Interviewer: A leucine on one of the target's helices sits against several side chains of the starting nanobody, so it makes a good landmark. The target is an ankyrin repeat domain-containing protein from the Cardinium endosymbiont of Dermatophagoides farinae.

Target sequence: MGEQDSQGNTIAHWIVARGRNDMLKVLIEYKVDLNIEGKKGETILHAMITAMDYAITKGDSLLMQYLYYKKDSILNQLLSLPPSRIDFNKEDQFEYTPLALALKLNLYKEIIEKLKEKEEEGLPFKKRKKFKSAHES

Starting nanobody, numbered sequentially along the chain: QVQLQESGGGLVQAGGSLRLSCAASGSPIRGLIAGWYRQAPGKQREFVAISLGDITSYAGSVKGRFTISRDNAKNTVYLQMNSLEPEDTAVYYCNVEKGRVSYWGQGTQVTVSA

In silico complex, binder last:
Amino acid sequence: MGEQDSQGNTIAHWIVARGRNDMLKVLIEYKVDLNIEGKKGETILHAMITAMDYAITKGDSLLMQYLYYKKDSILNQLLSLPPSRIDFNKEDQFEYTPLALALKLNLYKEIIEKLKEKEEEGLPFKKRKKFKSAHES
Amino acid sequence: QVQLQESGGGLVQAGGSLRLSCAASGSPIRGLIAGWYRQAPGKQREFVAISLGDITSYAGSVKGRFTISRDNAKNTVYLQMNSLEPEDTAVYYCNVEKGRVSYWGQGTQVTVSA
Repeated sequence: MGEQDSQGNTIAHWIVARGRNDMLKVLIEYKVDLNIEGKKGETILHAMITAMDYAITKGDSLLMQYLYYKKDSILNQLLSLPPSRIDFNKEDQFEYTPLALALKLNLYKEIIEKLKEKEEEGLPFKKRKKFKSAHES
Repeated sequence: QVQLQESGGGLVQAGGSLRLSCAASGSPIRGLIAGWYRQAPGKQREFVAISLGDITSYAGSVKGRFTISRDNAKNTVYLQMNSLEPEDTAVYYCNVEKGRVSYWGQGTQVTVSA
């Protein structure tokens, strides 16, 4: 499942872009590497964000259900993973993190906020600041 | 219709600092996505910094050295550039997104000499 096509994309990139939340569950269960960069340095997070922009722009409400609205949506499954499984800070070849790309594409504010929270979780020392700030404030 | 005017560019020695300004007119920028991009000769325009309210994100090549900010009362977006390197040499463009329309300034030249 980690094999890359001629553009560098993995099967995970295709699964995410098509909103196949059923197949993503399988990849997560089998511990497939979810951080492999595909076309233009994109991770599956970038692919998800690009697919969301497409779905919103084209009015593809069914795709958006699988990407975002469903309880087991692509977004919710990836948000549930620890930093050891998926890196929300990884940049594409244009230096966009997933958060930066979501901002550029002007996605829904709730999506942007969730990506910001996950980006911050990838900074273990700074996430422990709340525990230590009890001594500083 | 949003009109954007960049200023503050110029020639600076490596290690120096510059502050770019982007004055917006025609619409308040409060609550809008605003950003900075740059284009060196022969290269594609590349992302530098972007903001929405207090949420900011930076290209890895400038993180820790550049800071995007805004003054809503002056309807202006800023880019503070510290520890400049020759590789930062480019035309810098301001961007604002409104109603799914992207607005751009004409750019301001930044040249960093060794």

What surrounds that leucine?

Designer: It is the target's Leu103, in a helical patch with Leu99, Ala100 and Ile112. The binder covers it mainly with CDR2, while its framework meets the target loop around Glu95 and its CDR3 Arg100 pairs with the target's Asp53. All the structures and outcomes here come from computation, and none has been measured.

Interviewer: Take G53D, in CDR2. What does the glycine touch?

Designer: Nothing consistently. With aspartate, the variant is far superior by the score and becomes the running best. The binder's new Asp53 forms a salt bridge with the target's Lys109. That charge pair probably explains the gain, which comes even though the binder's Leu52 loses contact with Leu103.

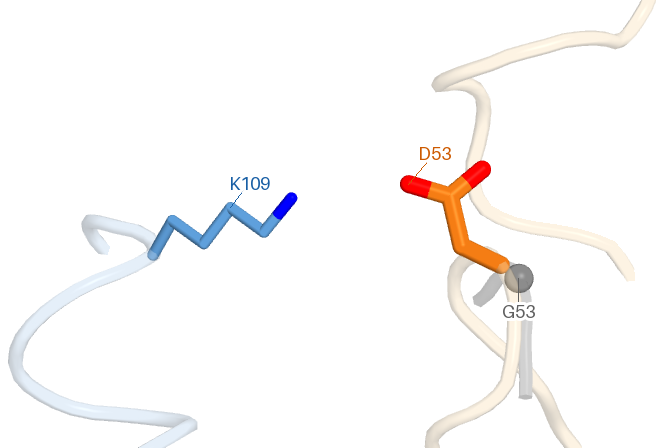
G53D beside the target's Lys109, with the old side chain in gray, the new one in orange and target residues in blue. Dashes in these pictures mark polar contacts in a single prediction; some don't hold up in repeat predictions, and the text doesn't count them.

Interviewer: What about S57F, also in CDR2?

Designer: The serine rests against the target's Leu99 and Ala100. By the score, phenylalanine is far inferior, and the prediction cannot place the binder reliably. The ring is probably too large for a spot so close to the helix.

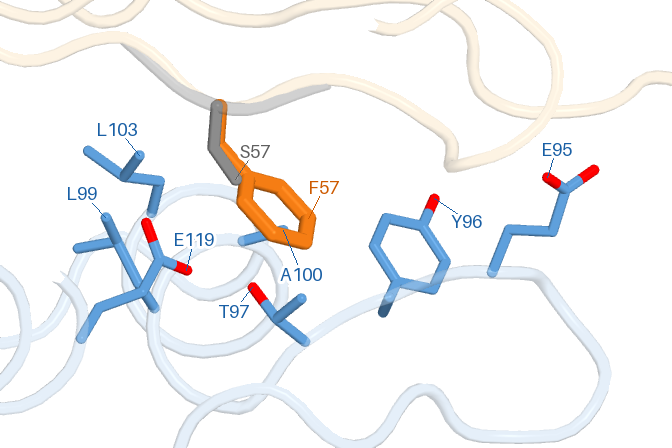
S57F laid onto the earlier pose, near the target's Thr97, Leu99, Ala100 and Leu103.

Interviewer: And L52M together with D53N?

Designer: Both binder residues meet the target's Lys109, Leu52 by packing and Asp53 by its salt bridge. The pair is far inferior to the running best. Met52 touches Lys109 and Ile112, and the binder's Ser57 gains a hydrogen bond to the target's Thr97, but Asn53 finds no lasting partner. Losing the charge is the likely cause, though the methionine may contribute.

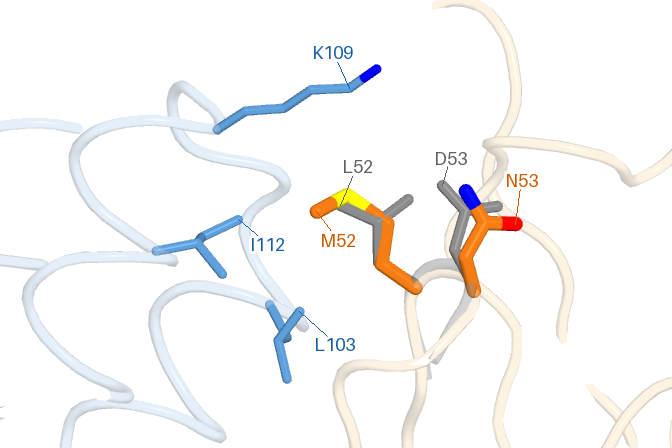
L52M and D53N with the target's Leu103, Lys109 and Ile112.

Interviewer: How does I33Y fare, over in CDR1?

Designer: Ile33 lies against the target's Leu103 and Asn106. Tyrosine there makes the variant far inferior by the score, with no trustworthy binding arrangement. I infer that the gap beside the end of this helix cannot hold an aromatic ring.

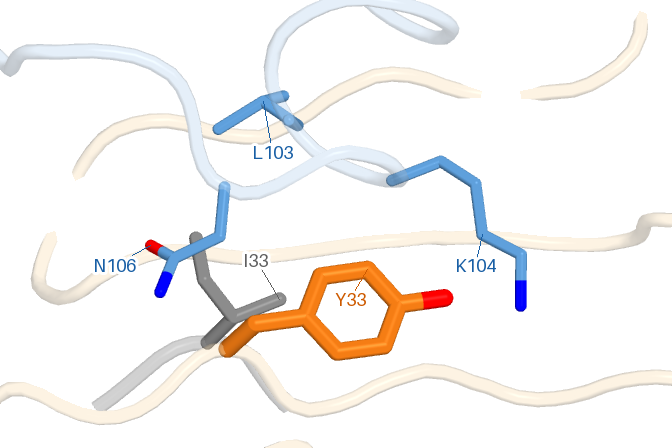
I33Y near the target's Leu103, Lys104 and Asn106.

Interviewer: What happens with T56L and A59H in CDR2?

Designer: Thr56 only grazes the target's Leu99, and Ala59 sits against its Glu95. This variant comes out far inferior. The new side chains keep those same partners, and the binder's Leu52 and Ile55 reach the target's Ile112 and Glu113, respectively. However, the binder's Gly60 loses its backbone hydrogen bond to Glu91, its Ser57 leaves Leu99, and its Glu46 moves away from Glu95. The added bulk may shift the binder along the surface, but neither swap can be singled out.

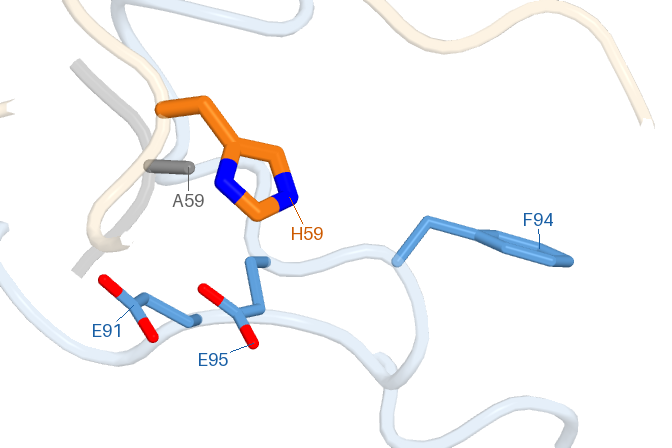
A59H beside the target's Glu91, Phe94 and Glu95.

Interviewer: What does I33V do?

Designer: It removes one carbon from the isoleucine that contacts the target's Leu103 and Asn106. The variant is superior by the score, so Val33 joins the running best. Valine only brushes those residues, while the binder's Leu52 regains Leu103 and its Phe47 picks up Glu95. A smaller side chain may let the neighbors settle closer, which also fits the trouble with tyrosine.

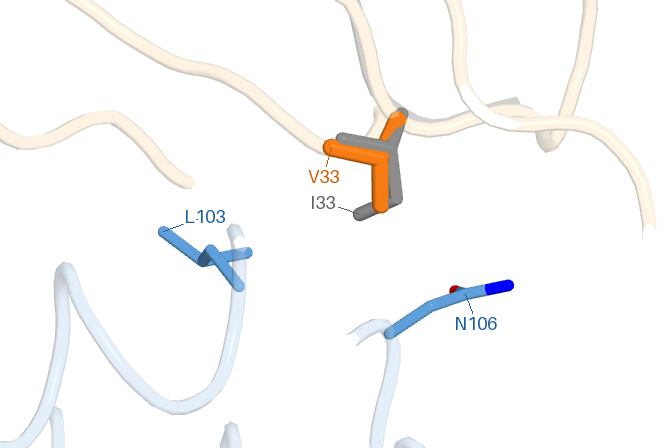
I33V with the target's Leu103 and Asn106.

Interviewer: And I55D, in CDR2?

Designer: Ile55 nestles among the target's Leu99, Leu103, Ile112 and Lys116. Aspartate proves far inferior, and no dependable complex emerges. Even with a lysine nearby, this spot is largely hydrophobic, and burying a carboxylate there probably costs too much in lost hydration.

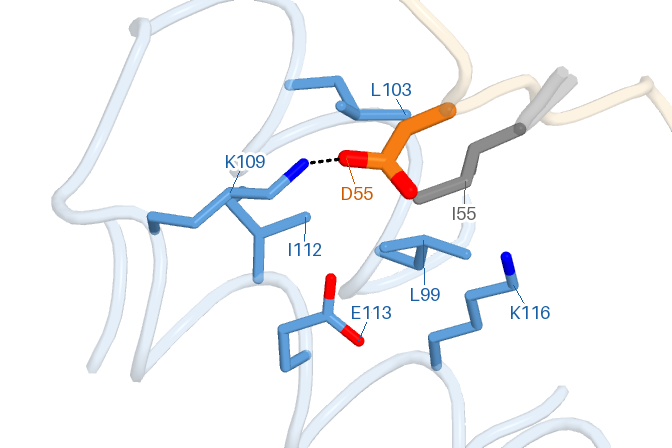
I55D among the target's Leu99, Leu103, Ile112 and Lys116.

Interviewer: What about S57A?

Designer: That takes the hydroxyl off the serine lying against the target's Leu99 and Ala100. The score rates it far inferior. Alanine keeps both contacts, and the binder's Ile55 adds one with Glu113, so the contacts don't explain the drop. Small size alone is apparently not enough, and the hydroxyl may matter.

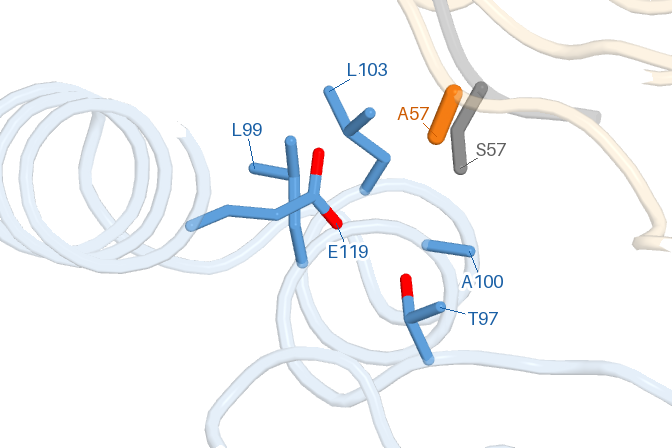
S57A near the target's Thr97, Leu99 and Ala100.

Interviewer: How does L52G turn out?

Designer: In the running best, Leu52 leans on the target's Leu103 and Lys109. Without that side chain, the design is far inferior by the score. Glycine hardly reaches Leu103, and the salt bridge from the binder's Asp53 to Lys109 disappears. The leucine probably both covers hydrophobic surface and helps hold that charge pair in place.

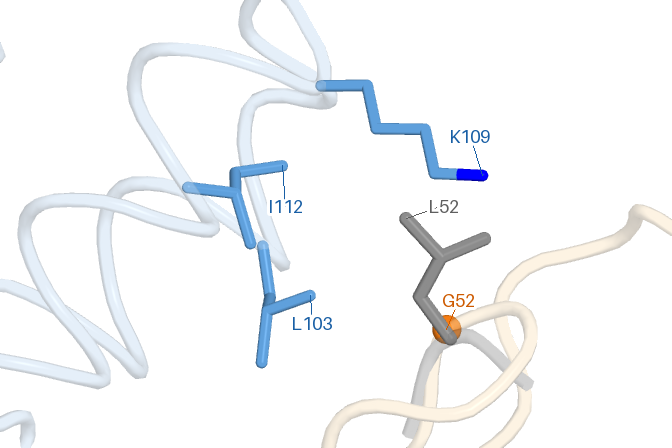
L52G with the target's Leu103, Lys109 and Ile112.

Interviewer: And I50K combined with A59N, both in CDR2?

Designer: Ile50 covers the target's Ala100, Leu103 and Lys104, while Ala59 meets its Glu95. Together the swaps are far inferior, leaving the binder's position uncertain. A lysine on hydrophobic surface, next to another positive charge, is a plausible cause, but the asparagine's share is unknown.

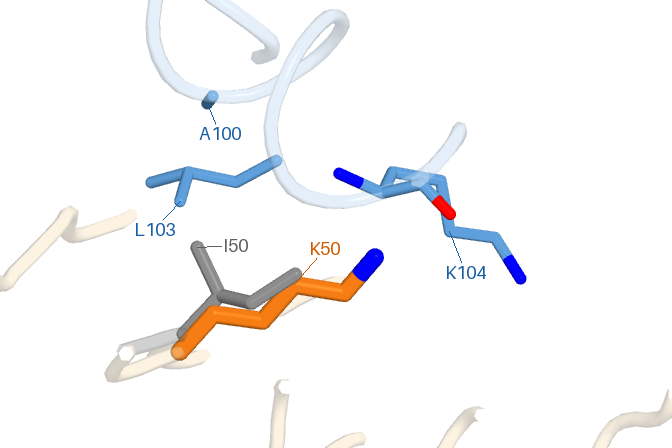
I50K laid onto the earlier pose, beside the target's Ala100, Leu103 and Lys104.

Interviewer: What about E97I with S102N, in CDR3?

Designer: The binder's Glu97 forms a salt bridge with the target's Lys104, and its Ser102 has no regular partner. This variant is superior by the score, and both swaps carry into the running best. Ile97 lies against Lys104 and Asn106, while Asn102 stays clear of the target. Lysine has a long hydrocarbon stem, and covering it may be worth more here than pairing with its charge. That points toward the isoleucine, although the swaps are not tested apart.

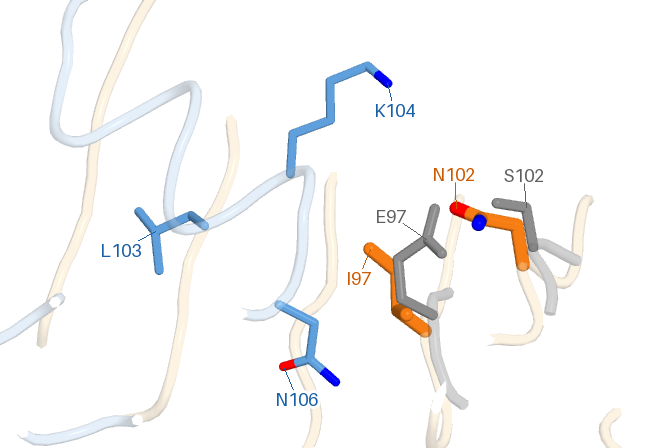
E97I and S102N, shown with the target's Leu103, Lys104 and Asn106.

Interviewer: How does I55L compare?

Designer: Ile55 now touches the target's Leu99, Ile112 and Lys116. Its isomer is far inferior by the score. The binder is modelled in a different pose, with Leu55 against Gln4, Asp5, Thr10 and Ile11 near the target's N-terminus. With the aspartate result, this suggests that the original spot needs both hydrophobicity and isoleucine's branching close to the backbone.

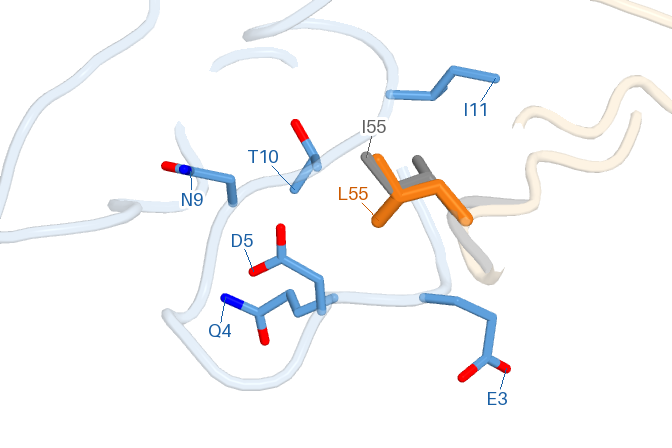
I55L with the old binder laid onto the new pose, near the target's Gln4, Asp5, Thr10 and Ile11.

Interviewer: And S57M?

Designer: The serine still sits against the target's Leu99 and Ala100. Methionine gives a far inferior variant that the prediction cannot dock with confidence. Crowding could explain methionine and phenylalanine, but not alanine, so the position seems to want something both small and polar.

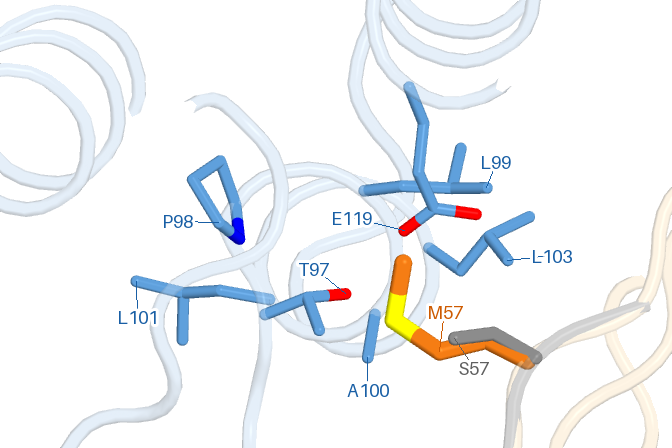
S57M laid onto the earlier pose, near the target's Thr97, Leu99, Ala100 and Leu103.

Interviewer: What comes of V33E with I50M?

Designer: Val33 lightly touches the target's Leu103 and Asn106, and Ile50 spans its Ala100, Leu103 and Lys104. By the score, the combination is far inferior, and no reliable pose results. Glutamate brings length and charge next to Leu103, while methionine replaces a compact branched side chain with a flexible one. Either could disturb the fit.

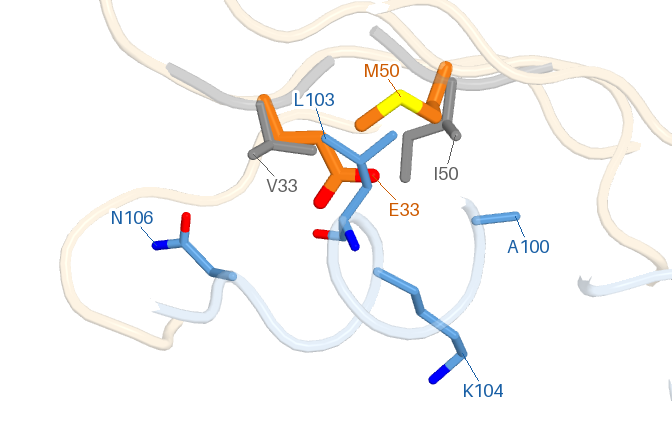
V33E and I50M laid onto the earlier pose, with the target's Ala100, Leu103, Lys104 and Asn106.

Interviewer: And V33P with I97P?

Designer: Val33 skims the target's Leu103 and Asn106, and the binder's Ile97 rests on Lys104 and Asn106. The proline variant is far inferior to the running best. Pro33 contacts Leu103, Lys104 and Asn106, but Pro97 only just reaches Lys104. The binder's Tyr37 gains packing and a hydrogen bond with the target's Tyr96, and its Leu52 reaches Asn106. Meanwhile its Ile55 loses Leu99 and Lys116, and its Gly60 loses the backbone hydrogen bond to Glu95. The prolines may reshape the backbone and tilt the binder away from those anchors.

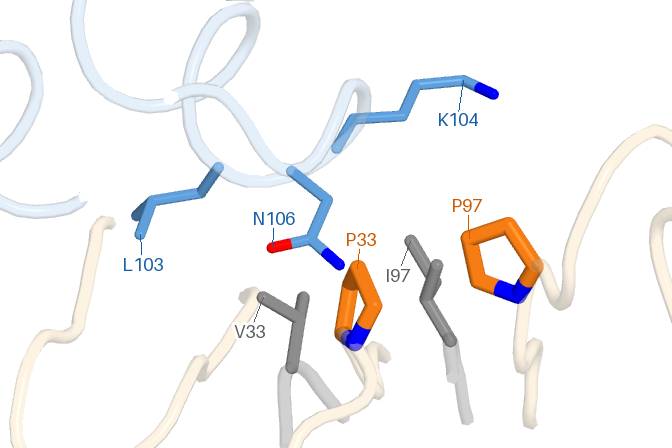
V33P and I97P with the target's Leu103, Lys104 and Asn106.

Interviewer: Which design is best overall?

Designer: The one carrying I33V, G53D, E97I and S102N. It is far superior to the start by the score, and its interface is predicted with confidence.

Final sequence: QVQLQESGGGLVQAGGSLRLSCAASGSPIRGLVAGWYRQAPGKQREFVAISLDDITSYAGSVKGRFTISRDNAKNTVYLQMNSLEPEDTAVYYCNVIKGRVNYWGQGTQVTVSA

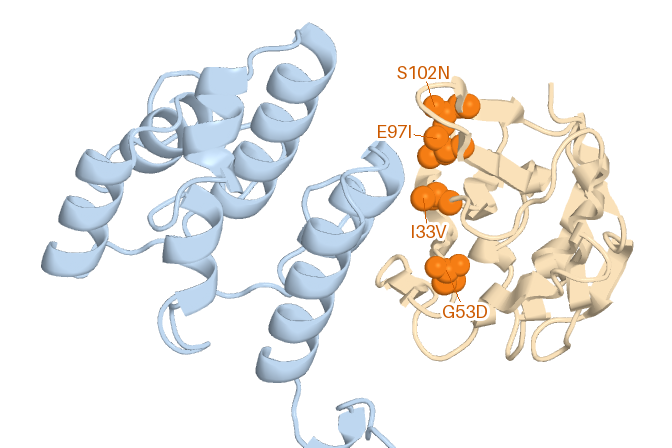
The final complex, with the target in pale blue, the binder in pale orange and the side chains that differ from the start as orange spheres.

Interviewer: So what does this target want from a binder?

Designer: The predictions favor closely fitted hydrophobic side chains over the target's Leu99, Ala100, Leu103 and Ile112. On the binder, that means isoleucine at 55, leucine at 52 and probably isoleucine at 50, with a compact valine at 33 and serine at 57. They favor an acid at binder position 53 for the target's Lys109 and, less certainly, a hydrophobic residue at 97 against its Lys104.

Around that center, the final model keeps the binder's Phe47 against the target's Tyr96, the hydrogen bonds from its Gly60 and Ser61 to the Glu95 loop, and its Arg100 paired with the target's Asp53. No swap tests those directly.

The predictions disfavor bulk at binder positions 33 and 57, charge inside the hydrophobic patch, and removal of the side chain at 52. Even conservative swaps deserve caution, since leucine at 55 and alanine at 57 each bring a large predicted loss.